User: What is the target, and where might an antibody Fv sit on it?

Target sequence: MTSAVCARELLSRGADPNLIGPSGVSPLVSAIVSADEPSAATDLVEQLIGSGAYLTSDLLFVAAAPRVRQGPLVTALLLRKGLDPNVESAEWGTPLHRAVRAGKPDTVKALLDAGANPTARATGKHIGENKSPLEVAEAIGQW

Starting Fv: VH: EVQLQESGAELMKPGASVKISCKATGYTFSDGYMEWIKQRPGHSLEWIGEIFLDDGSTYYNEKVKGKVTFTADASSNTAYMQLSSLTSEDSAVYYCARDVNGNMYWGQGTTLTVSS VL: DIELTQSPATLSVTPGDSVSLSCRASQSVEFEVHWYQQKSHESPRLLIKYASMLQSGIPSRFSGSGSGTDFTLSINSVETEDFGVYFCQQSVFEKWTFGGGTKLDIK

Predicted complex (target, then binder):
């Protein structure tokens, strides 16, 4: 029995979907970064949201991280739940800026398909000042 | 079960080239990245770069630009790292590594000794 | 580039002691720090990912904490099998960076 299956069972019995676990991160963040299978990613994330897990704008940046295997599916799901694809972060600019910086073409495509603005200029600690996603790609040699 | 098997130890002369292999079993080869890491004796781990096994895209640490080339052969489930123009600073253990289903798997390491 | 500074470089302890190993990043890496153990003549082994997520099969005496720039690996009641070198690693960018390591030695 996997951790995802155990988490689903506990949530179905009324466990708090926002309870910080012994690992120190929220259940939603943990689900997003751990999901390897497409159905596991979407089912567990949907269950957490349906049980009252907080949808925060930083989740789009978590889904855009380089090693989040189901990033495209989770990105689409979060946007369907109402997150703004053009939200800004002091660290990364927009989620599209982060996905480009991470070199993840499938996540970039998912963000663009969901309405992320490819010409948006943003400032971010890890991307520089007043840059578009294209300018980030050029700066890291990813054209 | 996921396993990464690297090629055997190499003793090389300065100026030569060497190709280290990493054969994968127990997973779909083209699904994700293969990482390459260097460790000189008594030193920390140094990331060399990665290859996306689906399309062969590579990303190198700029410190090794021009020295290292990654390739992969899906038919044999094998990734390769070639080092050129060897110097004594290339003497190290070289690891291949891969994240599969949230778990990190490492090859056993290939010891490269470059000696005049 | 992000630099990770681990301290102390060496920590000598008696089995049964509890210890904390520090990893400090030169700029924020949020929670994207991972911890590895490397025993003599072995490949590294992932202990903790994303600052605090304990990997399957790793003893519960290991724990991780921190965010931003300051991260800690804690070992409660060190056992003889725990001696070796510990590395932190960041994955905020596609370029990975490892810390210099902390050697955990028997006193």
């Amino acid at each position: 029995m996997t951790s995802a299956v155990c988490a689903r069972e506990l949530l179905s019995r009324g466990a708090d979907p926002n309870l910080i676990g012994p690992s120190g991160v929220s259940p939603l963040v943990s689900a997003i970064v751990s999901a390897d299978e497409p159905s596991a990613a979407t089912d567990l994330v949907e269950q957490l949201i349906g049980s009252g897990a907080y949808l925060t704008s930083d989740l789009l940046f978590v889904a855009a991280a380089p090693r989040v295997r189901q990033g495209p599916l989770v990105t689409a799901l979060l946007l369907r739940k109402g997150l703004d694809p053009n939200v800004e972060s002091a660290e990364w600019g927009t989620p599209l800026h982060r996905a480009v910086r991470a070199g993840k073409p499938d996540t970039v495509k998912a963000l663009l398909d969901a309405g992320a603005n490819p010409t948006a200029r943003a400032t971010g600690k890890h991307i520089g000042e007043n840059k578009s996603p294209l300018e980030v790609a050029e700066a890291i040699g990813q054209w | 079960e996921v396993q990464l098997q690297e090629s055997g130890a190499e003793l090389m002369k300065p100026g030569a080239s060497v190709k280290i292999s990493c054969k994968a079993t127990g997973y779909t080869f083209s699904d994700g990245y293969m990482e390459w890491i260097k460790q000189r004796p008594g030193h920390s781990l140094e990331w060399i770069g990665e290859i996306f096994l689906d399309d062969g895209s590579t990303y190198y640490n700029e410190k090794v630009k021009g020295k290292v080339t990654f390739t992969a052969d899906a038919s044999s489930n094998t990734a390769y790292m070639q080092l050129s123009s060897l110097t004594s600073e290339d003497s190290a253990v070289y690891y291949c590594a891969r994240d599969v289903n949230g778990n990190m798997y490492w090859g056993q390491g290939t010891t490269l000794t470059v000696s005049s | 580039d992000i630099e990770l500074t681990q301290s102390p470089a060496t920590l000598s302890v008696t089995p049964g002691d509890s210890v904390s190993l520090s990893c400090r990043a030169s700029q924020s890496v949020e929670f994207e720090v991972h911890w590895y153990q490397q025993k003599s003549h072995e490949s590294p082994r992932l202990l903790i990912k994303y600052a605090s997520m304990l990997q399957s099969g790793i003893p519960s005496r290991f724990s991780g904490s921190g965010s931003g720039t300051d991260f800690t690996l804690s070992i409660n009641s060190v056992e003889t099998e725990d001696f070796g070198v510990y590395f932190c690693q960041q994955s905020v960018f596609e370029k990975w960076t490892f810390g210099g390591g902390t050697k955990l030695d028997i006193k």

Reply: The target is an ankyrin from Sordariomycetidae fungi. The modelled site spans helices and loops, including parts of G21 to P38 and V62 to Q70, along with E91, W92, R98 and H126. All structures and binding effects here are computed, so however believable they seem, none is a measurement. Numbering is sequential along each chain, and binder residues are marked VH or VL.

User: How does VH Y33W + VL E30S do?

Reply: The starting Fv, our current lead, cannot be placed reliably on the target, so the contacts of this CDR-H1 tyrosine and CDR-L1 glutamate are unknown. The design ranks worse. It enlarges a ring and removes a charge, but its placement is also uncertain, leaving no structural explanation.

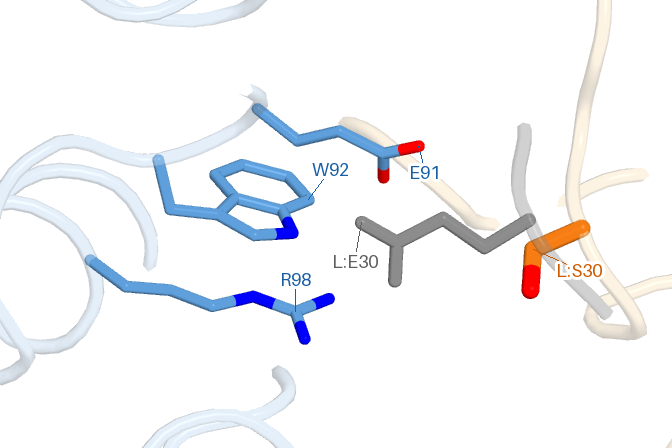
VL E30S is shown with the old side chain in gray, the new one in orange, and target E91, W92 and R98 in blue. In every panel, a dashed line is a polar contact in that particular model; some don't hold up in repeat predictions, and the text doesn't count them.

User: What about VH D31W + VH Y33T?

Reply: Both sit in CDR-H1, with no known partners. The pair is predicted to weaken binding. Aromatic bulk moves along the loop and an acid disappears, without a dependable pose emerging.

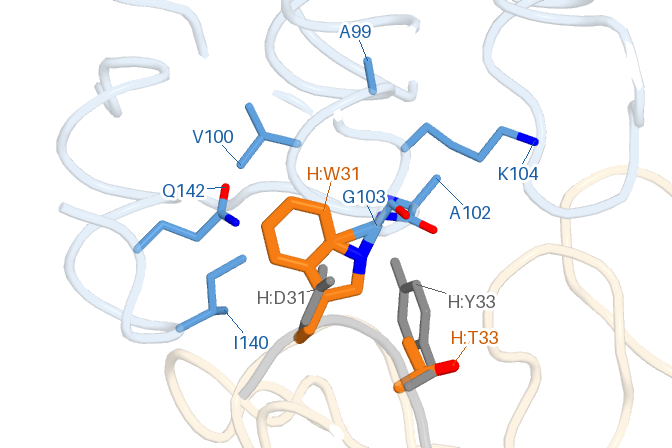
VH D31W + VH Y33T appears near target V100, K104 and I140, with the old binder overlaid on the new pose.

User: And VH Y33Q + VL Y50Q?

Reply: These tyrosines belong to CDR-H1 and CDR-L2, and what they touch is unresolved. The modelled interaction gets weaker. Glutamine can still hydrogen-bond but lacks a ring; whether that matters here is unclear.

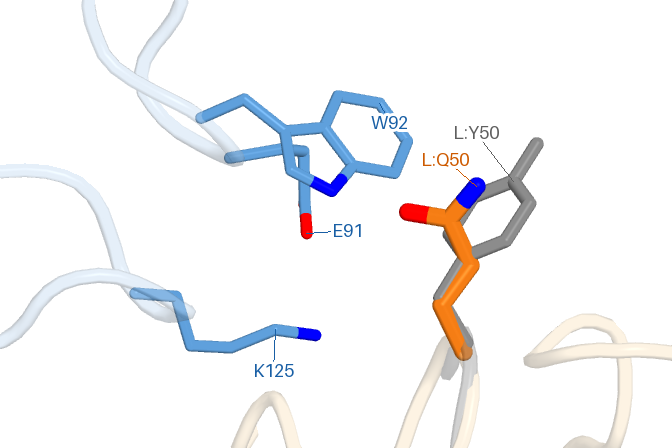
VL Y50Q is drawn with target E91, W92 and K125, with the old binder superimposed on the new pose.

User: What happens with VH D31K + VL E30D?

Reply: Each acid lies in its chain's first CDR, without assignable contacts. Together the swaps are predicted to be harmful. One reverses a charge and the other shortens a side chain, and their effects cannot be separated.

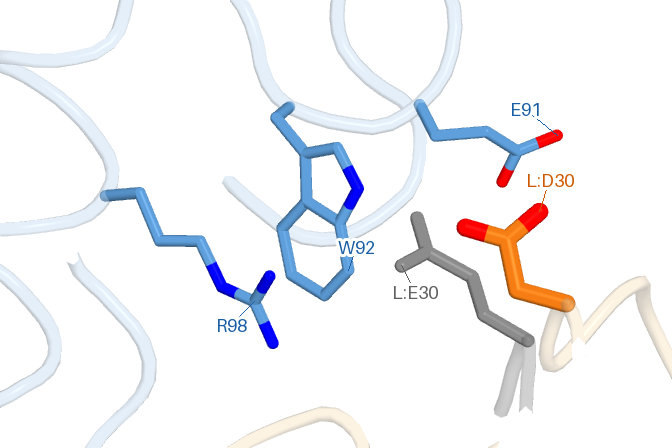
VL E30D is shown alongside target E91, W92 and R98.

User: How about VH G102L + VL Y50V?

Reply: Neither the CDR-H3 glycine nor the CDR-L2 tyrosine has an established partner. This ranks worse than the current lead. Replacing glycine can restrict a loop's shape, though without a trustworthy pose that is conjecture.

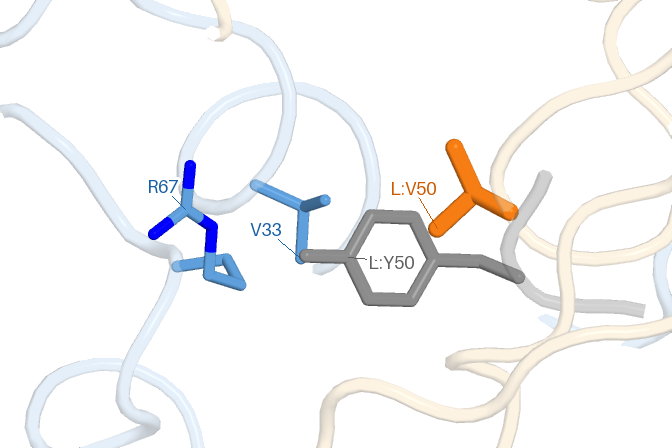
VL Y50V appears with target V33 and R67.

User: What does VL F31I + VL S52P do?

Reply: It changes a CDR-L1 phenylalanine and a CDR-L2 serine whose contacts are unknown. Binding is predicted to weaken. A ring is lost and proline constrains the backbone, but the complex is too uncertain to blame either.

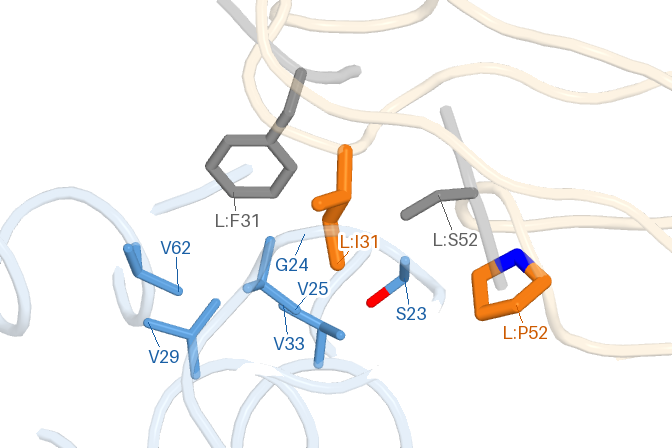
VL F31I + VL S52P is shown with target S23, V25, V29, V33 and V62.

User: And VL E30L + VL F93I?

Reply: The glutamate in CDR-L1 and phenylalanine in CDR-L3 have no reliable contacts to report. With both made aliphatic, the modelled interaction gets weaker. The pose stays unsettled and offers no reason.

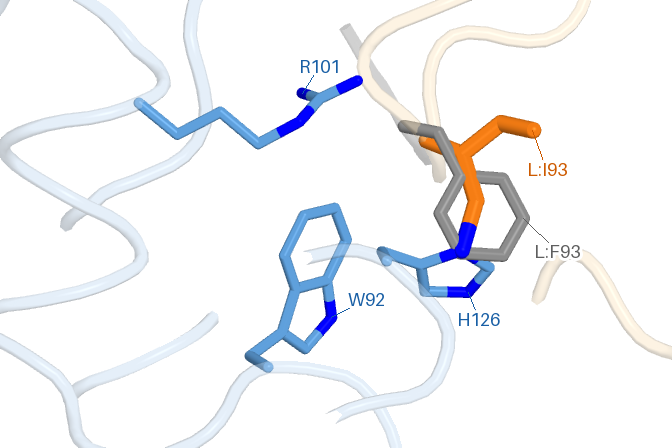
VL F93I is drawn with target W92, R101 and H126, with the old binder overlaid on the new pose.

User: What about VH E35K + VL F93R?

Reply: These CDR-H1 and CDR-L3 residues likewise lack defined partners. The design ranks worse. It makes the Fv more positive, which might suit an arginine-bearing site poorly, although no credible pose confirms that.

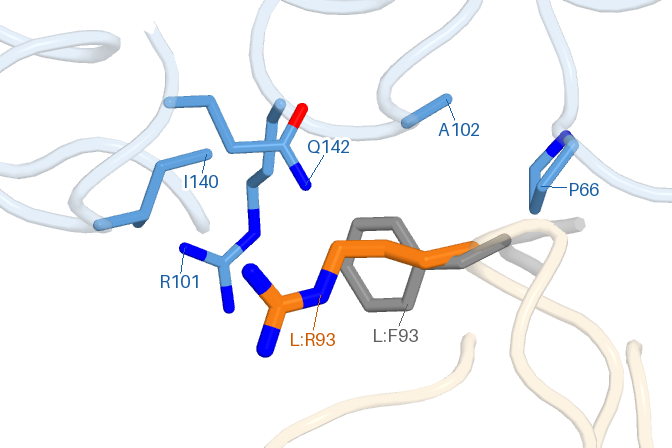
VL F93R appears with target P66, R101 and A102, with the old binder superimposed on the new pose.

User: How does VL E30M + VL M53I fare?

Reply: The old contacts at these CDR-L1 and CDR-L2 positions are undetermined. Predicted binding is essentially unchanged, so the starting Fv remains the current lead. Placement is still doubtful, and the swaps could be individually harmless or cancel out.

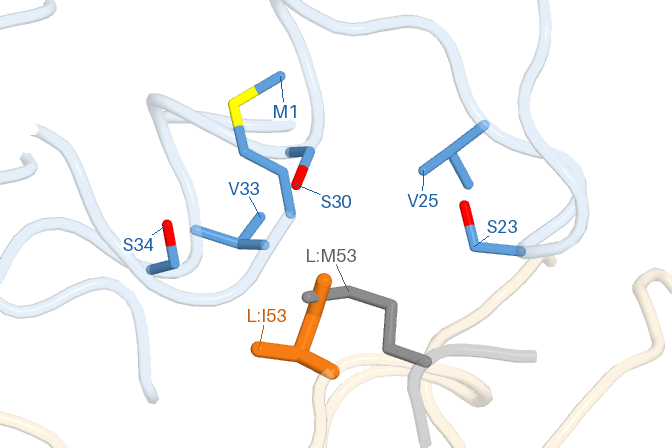
VL M53I is shown with target V25, S30, V33 and S34.

User: And VH E50D + VL F31R?

Reply: Nothing firm is known about what this CDR-H2 glutamate or CDR-L1 phenylalanine touches. The combination is predicted to be harmful. An acid shortens and a hydrophobic ring becomes a cation, with no dependable contacts to explain the result.

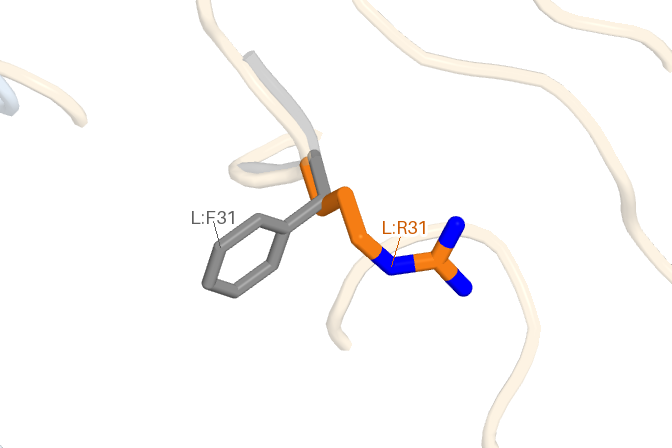
VL F31R is shown with the old binder overlaid on the new pose and no target residue near enough to draw.

User: What about VL E30S + VL S52E?

Reply: The CDR-L1 glutamate and CDR-L2 serine have no known partners. The modelled interaction gets far stronger, and this becomes the current lead, now with a defined pose. VL E52 rests against target G21, P22, S23 and V25 and hydrogen-bonds to the S23 backbone, while VL S30 only grazes target E91. The longer glutamate plausibly anchors the target loop, and removing VL E30 may relieve repulsion from target E91. Neither swap appears alone, so the credit belongs to the pair.

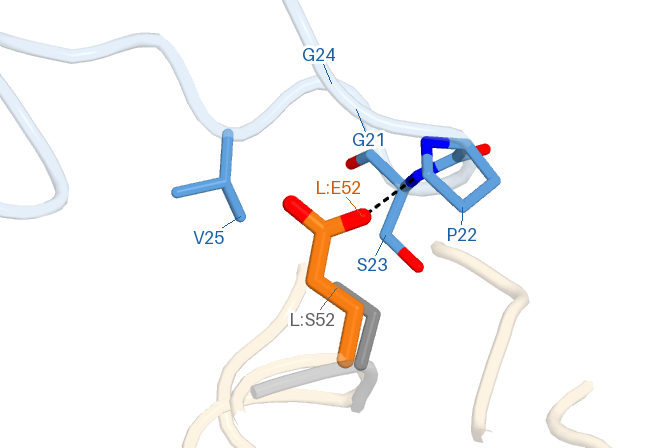
VL S52E appears with target G21, P22, S23, G24 and V25.

User: What does VH G32Y + VL V92A do?

Reply: VH G32 in CDR-H1 makes no consistent contact. VL V92 in CDR-L3 leans on target W92, and its backbone hydrogen-bonds to target R98. The design ranks better and becomes the current lead. VH Y32 now meets target D36 and R69, while VL A92 gives up the packing but keeps the backbone bond. The added ring may outweigh the lost valine contact.

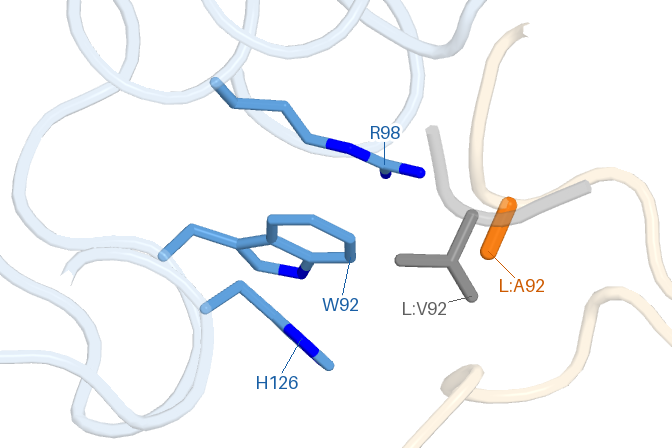
VL V92A is drawn with target W92, R98 and H126.

User: How about VH Y33W + VL M53I?

Reply: VH Y33 just brushes target K104, and VL M53 lies against target S30 and V33. These swaps are predicted to weaken binding and are dropped. VH W33 finds no stable partner, VL I53 retains only target S30, and VL E94 loses a salt bridge to target R67. In this pose, branched isoleucine may lack methionine's reach, though the tryptophan could also contribute.

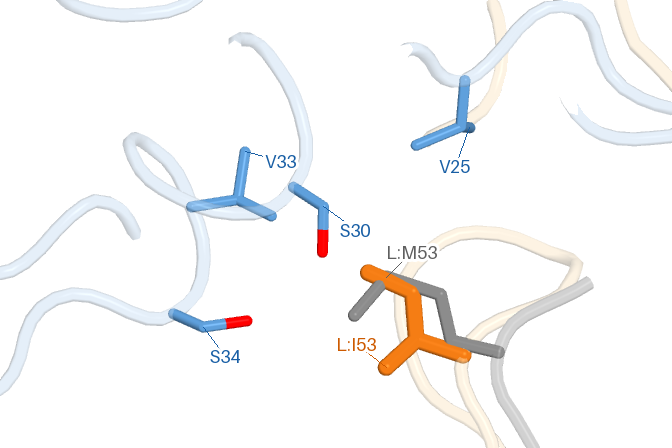
VL M53I appears beside target V25, S30, V33 and S34.

User: And VH D99N + VL M53I?

Reply: VH D99 in CDR-H3 has no persistent target contact, while VL M53 touches target S30 and V33. The design ranks far worse, so the current lead stands. VH N99 skims target D36, and VL I53 again misses target V33. Elsewhere, VH Y32 leaves target R69 and VL S28 loses its hydrogen bond to target E91. The aspartate's charge may matter near the target's arginines, but its direct contacts do not explain so large a drop.

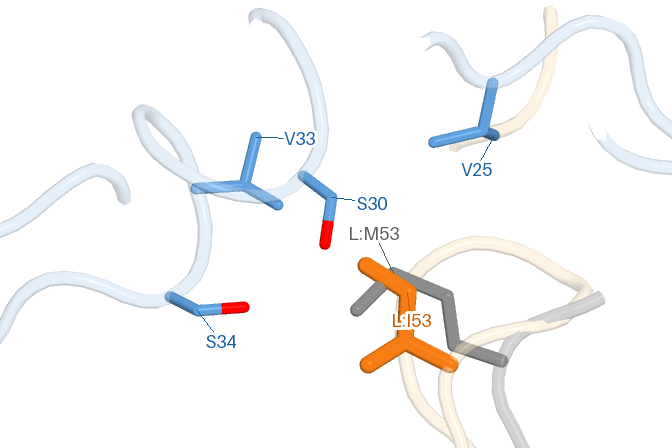
VL M53I is shown with target V25, S30, V33 and S34.

User: What happens with VH V100F + VL Y50F?

Reply: VH V100 in CDR-H3 scarcely reaches target D36, and VL Y50 sits against target V33. The pair is predicted to strengthen binding and is kept. VH F100 spreads across target A35, D36, E37, P38 and R69, while VL F50 holds target V33 without the hydroxyl.

The neighbors adjust too. VH Y32 trades target R69 for P38, VH Y33 settles against target R69, and VH E35 gains a salt bridge to that arginine. VH N101 loses its packing and backbone hydrogen bond with target D36. Broader coverage of the target loop is a likely benefit, though neither swap is isolated.

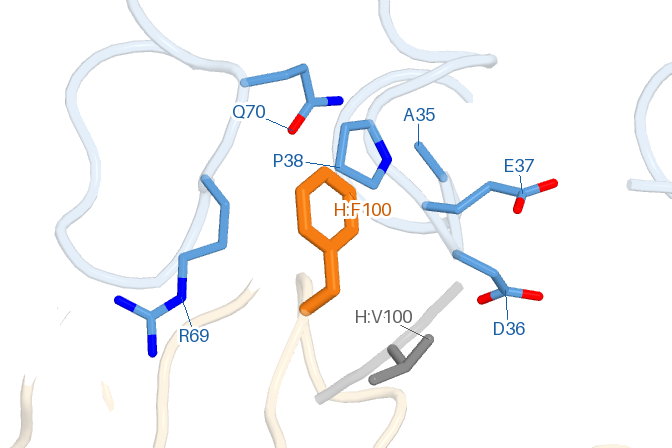
VH V100F is drawn with target A35 to P38, R69 and Q70, with the old binder overlaid on the new pose.

User: Which design is best overall?

Reply: The one carrying VH G32Y + VH V100F + VL E30S + VL Y50F + VL S52E + VL V92A. It ranks far better than the start, and its interface is confidently modelled.

Its sequences: VH: EVQLQESGAELMKPGASVKISCKATGYTFSDYYMEWIKQRPGHSLEWIGEIFLDDGSTYYNEKVKGKVTFTADASSNTAYMQLSSLTSEDSAVYYCARDFNGNMYWGQGTTLTVSS VL: DIELTQSPATLSVTPGDSVSLSCRASQSVSFEVHWYQQKSHESPRLLIKFAEMLQSGIPSRFSGSGSGTDFTLSINSVETEDFGVYFCQQSAFEKWTFGGGTKLDIK

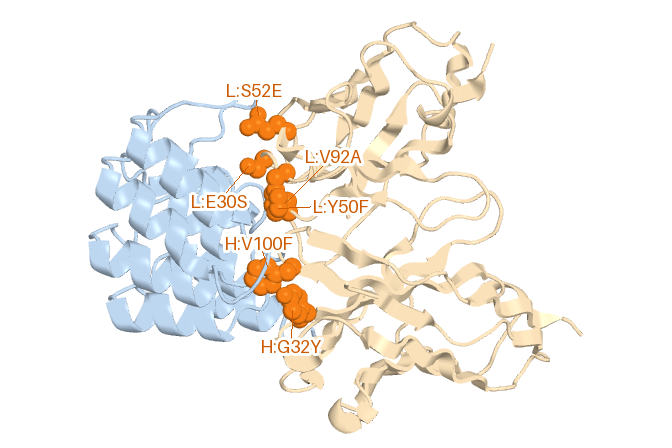
The whole complex shows the target in pale blue, the binder in pale orange, and side chains changed from the start as orange spheres.

User: What does this target want from a binder?

Reply: The predictions favor acids facing its arginines: VH E35, VH E50 and VH D99 at target R69, VH D99 also at R67, and VL E32 at R98. Polar side chains add hydrogen bonds, with VL H34, VL Y36 and VL Q89 engaging target R67, VL E52 reaching target S23, and VH N101 meeting the target backbone and Q70.

They also favor aromatic or flexible hydrophobic cover: VH Y32 and VH F100 around target P38, VL F31, VL F50 and VL M53 around target V33, and VL F93 on target W92 and H126. Small side chains are accommodated at VL 30 and VL 92.

The cautions all come from paired swaps, so they are tentative for any single position. The predictions disfavor neutralizing VH D99, reversing the charge of VH E35, shortening VH E50, replacing VH Y33, and removing the rings at VL 31, VL 50 or VL 93.